User: The target is a helix-turn-helix transcriptional regulator from Capnocytophaga: MGNLIQRATKKSEKILVKLRQLREEKRYNRETIAEFLNMDTSTYTRIENGQSHLRMDTFFAITEILGVSPISLFVEEEPYTFII

The starting binder is a nanobody: EVQLVESGGGVVQPGGSLRLSCAASGFTSRIYNMYWYRQAAGIERELIAAIASSGATIYVDSVKGRFTISRDNSENTMYLQMNSLRAEDTGLYYCARQDLSGSGPRFGFLSFLSWGQGTLVTVSS

Modelled complex:
Amino acid sequence: MGNLIQRATKKSEKILVKLRQLREEKRYNRETIAEFLNMDTSTYTRIENGQSHLRMDTFFAITEILGVSPISLFVEEEPYTFII
Amino acid sequence: EVQLVESGGGVVQPGGSLRLSCAASGFTSRIYNMYWYRQAAGIERELIAAIASSGATIYVDSVKGRFTISRDNSENTMYLQMNSLRAEDTGLYYCARQDLSGSGPRFGFLSFLSWGQGTLVTVSS
């Protein structure tokens, strides 16, 4: 049980890192995303930082706002970092 | 009971411009976000641009730099200026309004309280 939950937590943390990177790449601040989500900036910040749960409806809304496919957020890094 | 009416669609050649309008009528909340979606034949409706009540904007990559969303707060009207139009911009354009006065966050495509009926844009040579 601990191993399963620990692995799932790691996967969700990777998704949050990707969401933050996409937001920054598109030059949107957290206030802009929070406004479209109809939530306080502090609430969004806690979600993005992993301090509050990311609900699936919130996840889909964020991917829509960022203009990315939700599927792209589940792609893990390749096993080899030296693929050339 | 907000009603949205899109207008400004039409037939235009590639490289042309159109300006879409979305007029709101009826009682409106003072705080709301507005969205433009488009639907090409055989494809699901996609978000292309949005403007928050604060005036903050977002655009999907495919329209960024070519389309400009704006709103006139005094007229309850949102606009989409479309420049450098391409064949792939052909589709039915919808405006949508997200009412922010509800009792908590509302998300996703189905959380919108109001949709317009759409205005058709055809880009053909």
């Amino acid at each position: 049980m601990g191993n399963l939950i620990q692995r799932a937590t790691k996967k969700s943390e990777k998704i949050l890192v990707k969401l933050r990177q996409l937001r920054e790449e598109k030059r949107y601040n957290r206030e802009t995303i929070a406004e479209f989500l109809n939530m306080d900036t502090s609430t969004y910040t806690r979600i993005e930082n992993g301090q509050s749960h990311l609900r699936m409806d919130t996840f889909f809304a964020i991917t829509e706002i960022l203009g990315v496919s939700p599927i792209s957020l589940f792609v893990e890094e390749e096993p080899y970092t030296f693929i050339i | 009971e907000v009603q949205l009416v899109e207008s400004g669609g039409g037939v235009v050649q590639p490289g042309g411009s159109l300006r879409l309008s979305c007029a709101a009528s009826g009682f409106t909340s003072r705080i709301y976000n507005m969205y433009w979606y488009r639907q090409a034949a055989g494809i699901e409706r996609e978000l292309i641009a949005a403007i928050a009540s604060s005036g903050a904007t977002i655009y999907v990559d495919s329209v960024k730099g070519r389309f400009t969303i704006s709103r006139d707060n005094s007229e309850n009207t949102m606009y989409l200026q479309m420049n450098s139009l391409r064949a792939e911009d052909t589709g039915l354009y919808y405006c949508a309004r997200q009412d922010l006065s509800g009792s908590g966050p509302r998300f996703g495509f189905l959380s919108f309280l109001s949709w317009g009926q759409g205005t058709l844009v055809t880009v053909s040579s």

Where do they meet?

Model: On a mostly helical patch around target F36, which binder N33, Y35, A50, A52 and I58 surround. Binder S54 hydrogen-bonds to target E35, binder Y37 to target E64, and binder D61 forms a salt bridge with target K26. Numbering runs sequentially along each chain, without an antibody scheme. All structures and outcomes here are computed estimates, not measurements.

User: The first step is R106G+F107Y, in the binder's CDR3 loop. R106 has no steady contact, and F107 grazes target D57. Is the variant predicted to bind more strongly?

Model: No, it appears comparable, so the starting design remains the incumbent, the one to beat. Y107 rests against target R55, G106 brushes target M39 and R55, and binder G108's backbone hydrogen-bonds to target D57, without evident benefit.

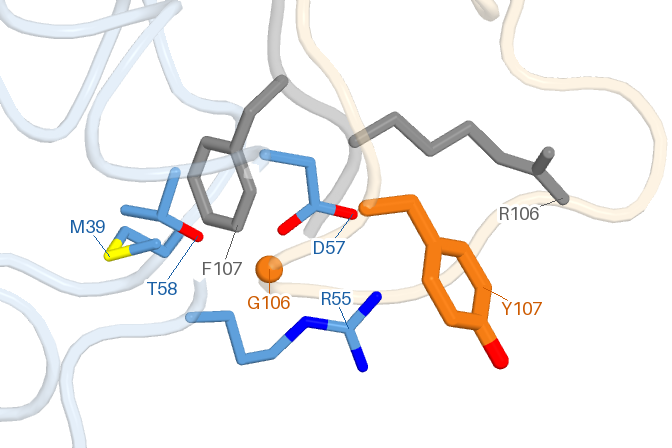
R106G+F107Y near target M39, R55, D57 and T58, with old side chains gray, new ones orange and target residues blue. Here and below, any dashes link polar atoms that lie close in one sampled model; a bond that most other predictions lack is treated as absent in the text.

User: Would you expect F107Y+G108D to help engagement? Binder G108 starts without a steady partner.

Model: No, predicted engagement seems unaffected. Y107 lies against target R55, D57 and T58, while D108 stays free. Binder F109 gains packing with target I65, but binder Y37 loses its packing with target E64, perhaps an even trade.

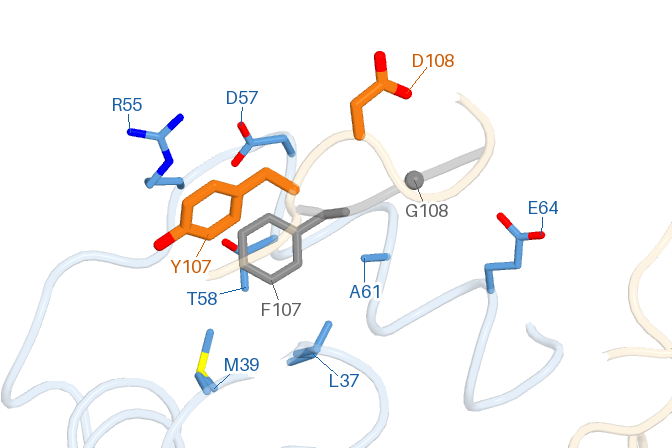
F107Y+G108D near target R55, D57, T58 and E64.

User: Binder A52 touches target E35 and F36, and I58 touches target Y28, F36 and I65. Would swapping the incumbent for A52L+I58L improve our hit?

Model: No, a large predicted setback, with no reliable pose. Leucine may be too big for alanine's space, though either mutation could be responsible.

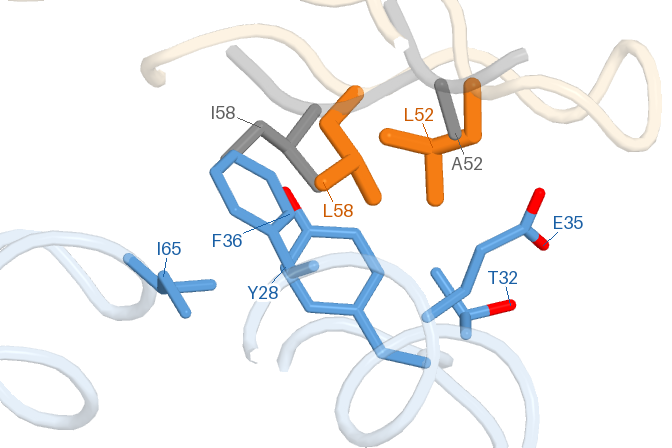
A52L+I58L near target Y28, E35, F36 and I65.

User: Tell me whether I58L+P105F tends to improve or spoil binding. Binder P105 has no steady contact.

Model: It tends to spoil predicted binding. L58 keeps isoleucine's partners, and F105 only grazes target D57 and A61. Leucine's different branching may fit less snugly, but the contacts don't explain the loss.

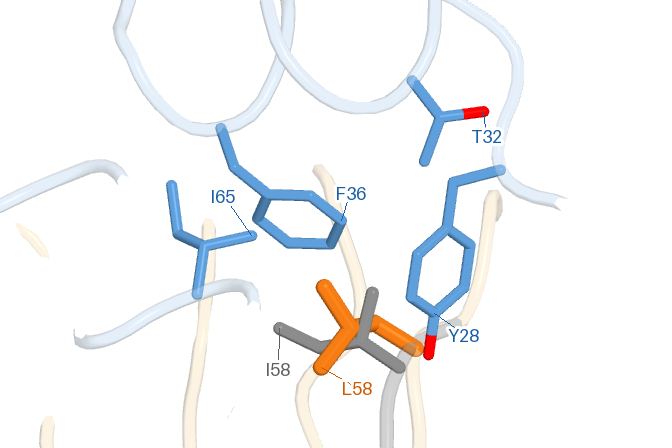
I58L beside target Y28, F36 and I65.

User: Characterise the effect of G104S+F107Y. Binder G104 is free, and F107 skims target D57.

Model: Neutral: modelled binding is unaltered. S104 brushes target N38, and Y107 finds no lasting partner, suggesting this stretch of loop is loosely engaged.

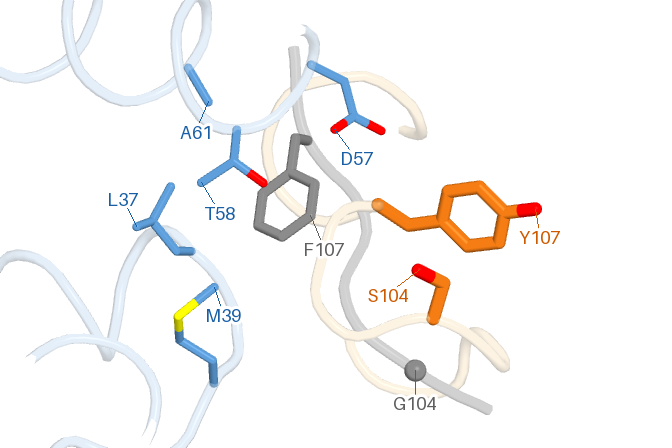
G104S+F107Y near target L37, M39 and D57.

User: What affinity change is expected for Y35W+I58T? Both original residues lean on target F36.

Model: A predicted decrease. W35 touches target F36 and I65. Binder T58 still packs against target Y28 and F36, and hydrogen-bonds to Y28 and the I65 backbone. Those bonds may not repay the lost hydrophobic bulk, but the mutations aren't separated.

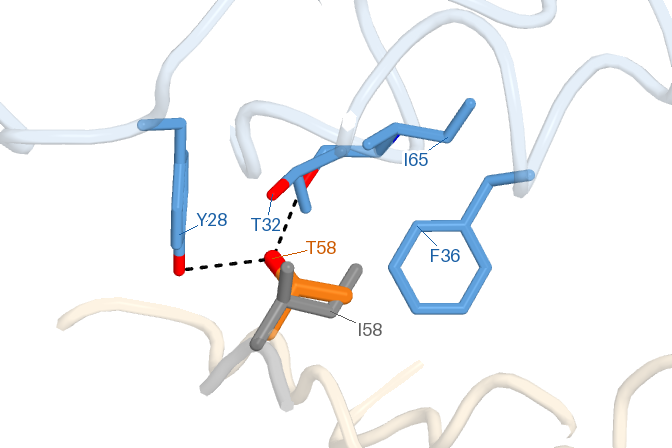
I58T beside target Y28, F36 and I65.

User: I58D+F107Y replaces that same hydrophobic contact and the light touch on target D57. Is it predicted to bind more strongly?

Model: No, it is predicted to bind far more weakly, and no dependable pose emerges. Since F107Y is tolerated in other pairings, the likelier cause is aspartate's charge in a hydrophobic patch.

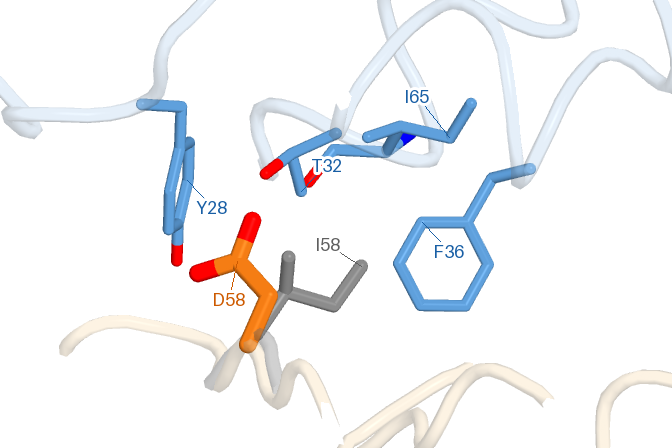
I58D overlaid on the earlier pose, beside target Y28, F36 and I65.

User: Binder N33 hydrogen-bonds to target E35's backbone and, like I58, touches target F36. Would you expect N33S+I58F to help?

Model: No, it is expected to hinder engagement severely, leaving the pose uncertain. Serine may fall short of the backbone, or phenylalanine may crowd the patch.

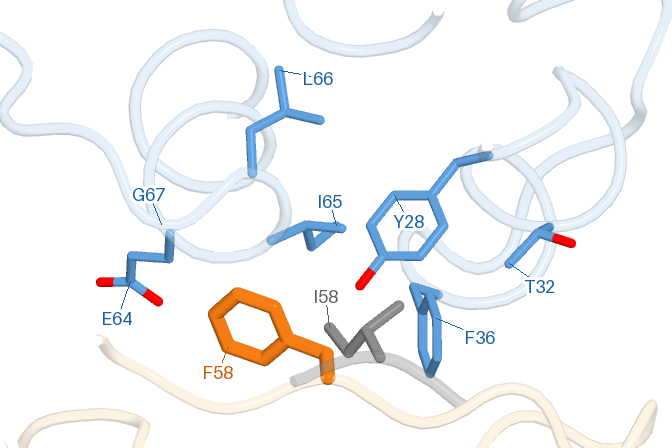
I58F beside target Y28, F36 and I65.

User: A52W+I58V changes two residues in the binder's CDR2 loop, both touching target F36. Would swapping the incumbent for it improve our hit?

Model: No, a large predicted setback, with no convincing pose. Tryptophan probably overfills position 52, though the shorter valine may contribute.

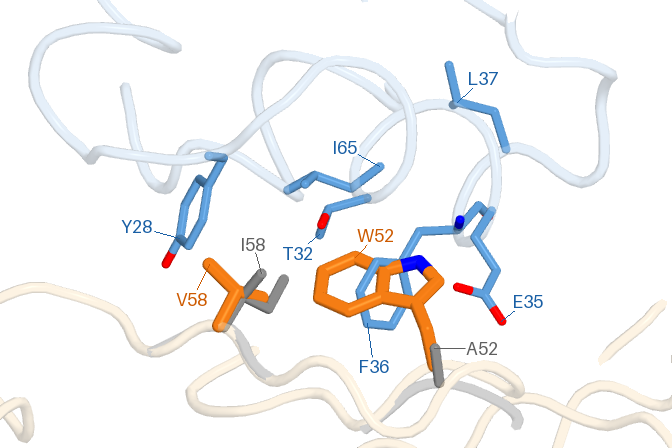
A52W+I58V overlaid on the earlier pose, near target Y28, E35, F36 and I65.

User: Does S54G+F107R tend to improve or spoil binding? Binder S54 holds target E35 through both backbone and side chain.

Model: Neither, by prediction. G54 only brushes target E35, and R107 grazes target D57. Binder A56 picks up packing and a backbone hydrogen bond with E35, possibly compensating, while binder N33's bond moves to the target F36 backbone.

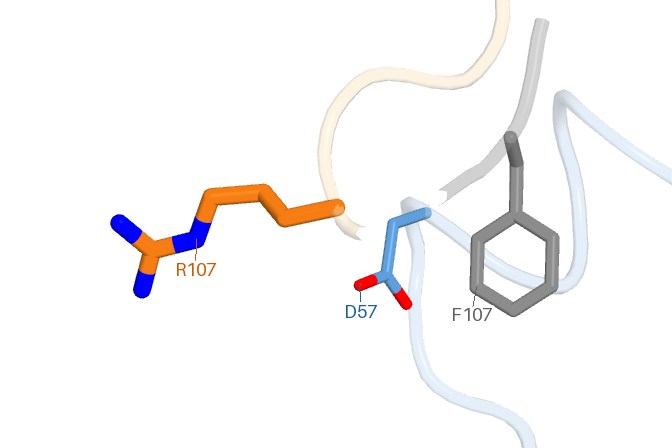
F107R beside target D57.

User: Characterise the effect of A50K+F107N. Binder A50 sits against target F36, while F107 grazes target D57.

Model: Strongly unfavourable: predicted binding suffers, and no trustworthy pose emerges. A long, charged side chain probably fits poorly against the aromatic ring. Position 107 tolerates other substitutions, which points toward the lysine without proving it.

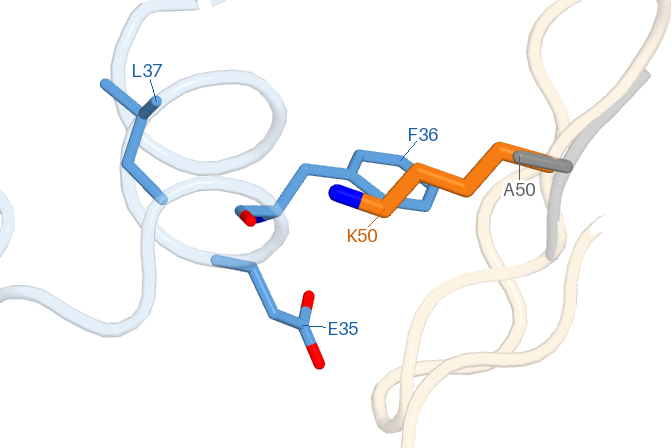
A50K overlaid on the earlier pose, beside target E35, F36 and L37.

User: Binder Y35 rests on target F36, and F109 skims target E64. What is the expected affinity change for Y35W+F109K?

Model: A predicted increase, making this the incumbent. W35 spans target F36 and I65, while K109 brushes target L37, D57 and A61. Binder Q98 gains a hydrogen bond to the target F36 backbone, and binder L110 settles against target A61. The broader ring and a positive charge near D57 could both help.

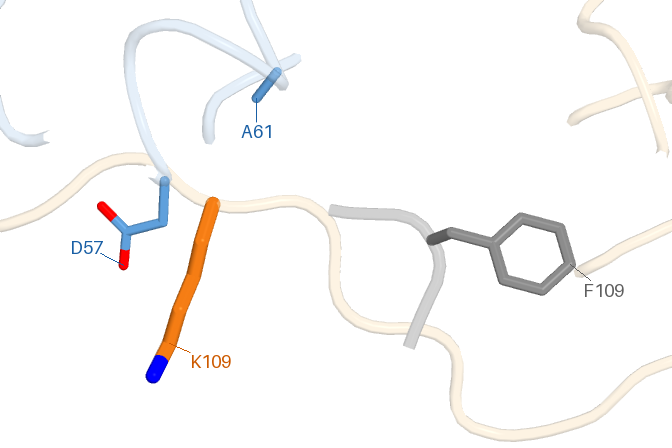
F109K beside target D57 and A61.

User: Is A52Y+P105S predicted to bind more strongly? A52 adjoins target E35 and F36, and P105 now grazes target N38.

Model: No, modelled binding appears far weaker, with no reliable pose. Again, a large residue at binder position 52 probably lacks room.

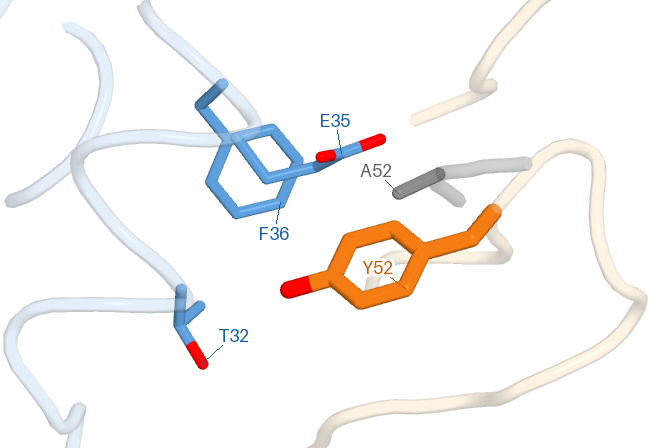
A52Y beside target T32, E35 and F36.

User: Binder S53 lightly touches target E35, and D99 has no steady partner. Would you expect S53V+D99L to help?

Model: Yes, it is predicted to help and becomes the incumbent. The backbones of V53 and L99 hydrogen-bond to target E35 and N38 respectively, and binder G108 bonds backbone to backbone with target L37. The new side chains may therefore act by shaping the loops.

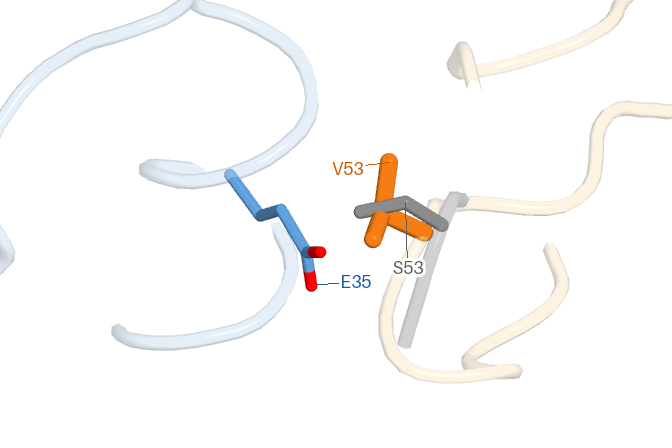
S53V beside target E35.

User: Binder A50 touches target F36, and S101 hydrogen-bonds to target N38's backbone. Would A50L+S101Q improve our hit?

Model: No, a large predicted setback. L50 still meets F36, and Q101 packs against N38 without the bond. Binder G108 loses its bonds to target L37 and T58, and binder L47 leaves target E64. Added bulk may pry the surfaces apart.

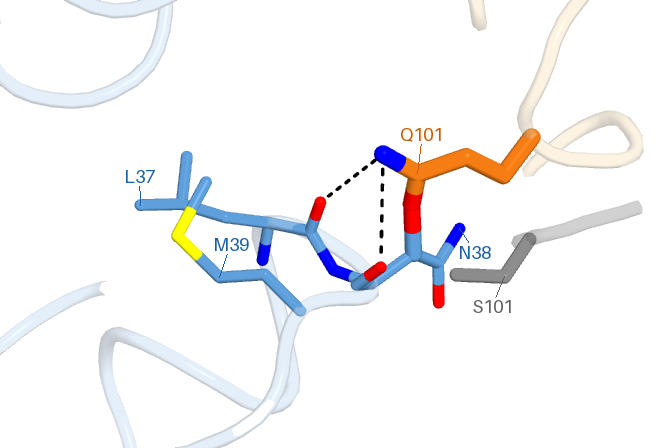
S101Q beside target L37, N38 and M39.

User: Binder W35 covers target F36, whose backbone bonds to binder Q98. Does W35A+Q98H tend to improve or spoil binding?

Model: It badly spoils modelled binding. Neither replacement holds a contact, the pose shifts, binder G108 loses its bonds, and binder K109 no longer packs against target D57. The hold on F36 seems to support the neighbouring loop.

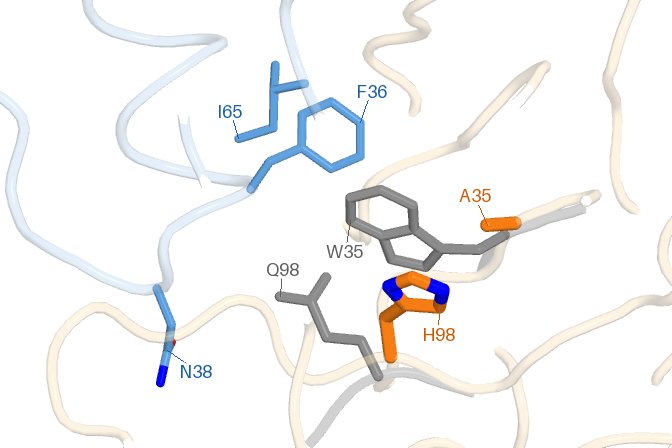
W35A+Q98H near target F36, N38 and I65.

User: Characterise W35Y+G108A. W35 meets target F36, and G108's backbone bonds to target L37 and T58.

Model: Very unfavourable: predicted binding suffers. Y35 still touches F36, but A108 disengages, and binder K109 and L110 lose their packing with target D57 and E64 respectively. This loop shape may need glycine, although the smaller ring could also matter.

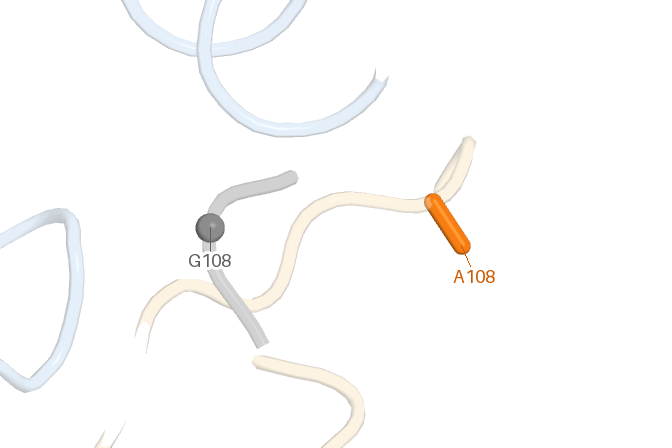
G108A, with no target residue close enough to draw.

User: What affinity change is expected for L100W+G108L? L100 brushes target N38, and G108 makes those backbone bonds.

Model: A large predicted decrease. W100 lies against N38 and L108 against target D57 and A61, but the backbone bonds vanish, as does binder K109's packing with D57. The new packing apparently cannot replace the loop's close fit.

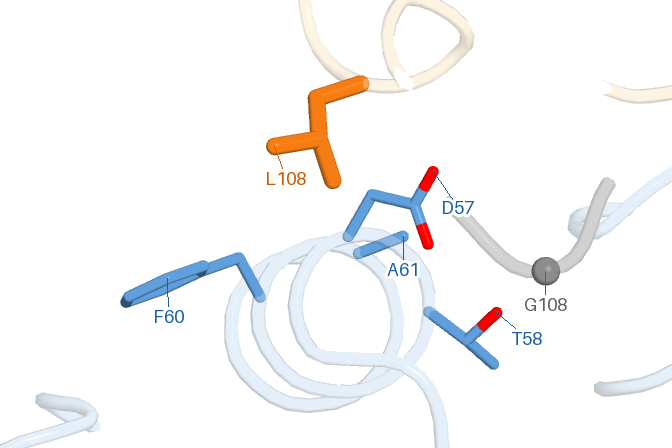
G108L beside target D57, T58, F60 and A61.

User: W35Y+I58L changes two residues flanking target F36. Is it predicted to bind more strongly?

Model: No, predicted binding is much weaker. Both positions keep their partners, yet binder Q98 and G108 lose their hydrogen bonds. Small shape changes around F36 may spread into CDR3.

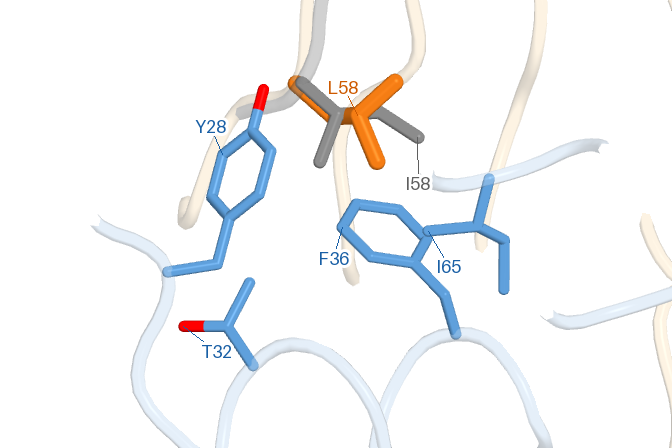
I58L beside target Y28, F36 and I65.

User: Which design comes out best?

Model: The one carrying Y35W+S53V+D99L+F109K, predicted to bind far better than the start, with a confidently modelled interface: EVQLVESGGGVVQPGGSLRLSCAASGFTSRIYNMWWYRQAAGIERELIAAIAVSGATIYVDSVKGRFTISRDNSENTMYLQMNSLRAEDTGLYYCARQLLSGSGPRFGKLSFLSWGQGTLVTVSS

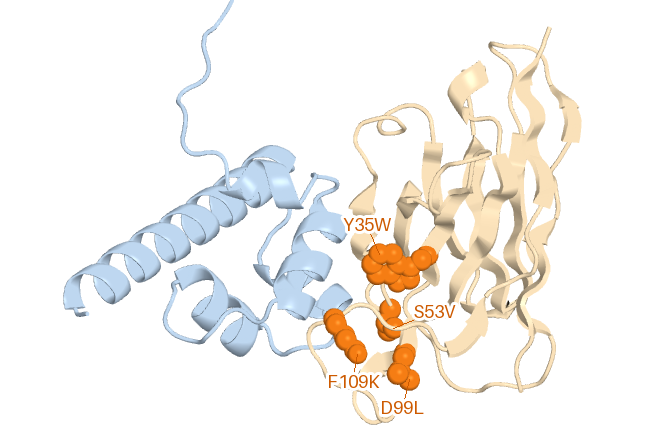
The final complex, with the target pale blue, the binder pale orange and changed side chains as orange spheres.

User: What does this target want from a binder?

Model: The predictions favor a close hydrophobic fit around target F36: tryptophan at binder position 35, small alanines at 50 and 52, and isoleucine at 58, which also reaches target Y28 and I65. Mutations come in pairs, so these individual preferences are inferences.

Polar contacts ring that core. Binder N33, V53 and S54 hold target E35, binder Y37 holds target E64, and acidic binder D61 pairs with target K26. In CDR3, Q98 bonds to target F36, L99 and S101 to target N38, and G108 to target L37 and T58, while K109 lies against target D57.

The predictions disfavor bulk at binder positions 50 and 52, and charged, polar or reshaped side chains at 58. Position 108 tolerates aspartate while unengaged, but seems to need glycine once its backbone meets the target. Extra contacts at position 107 bring no predicted gain.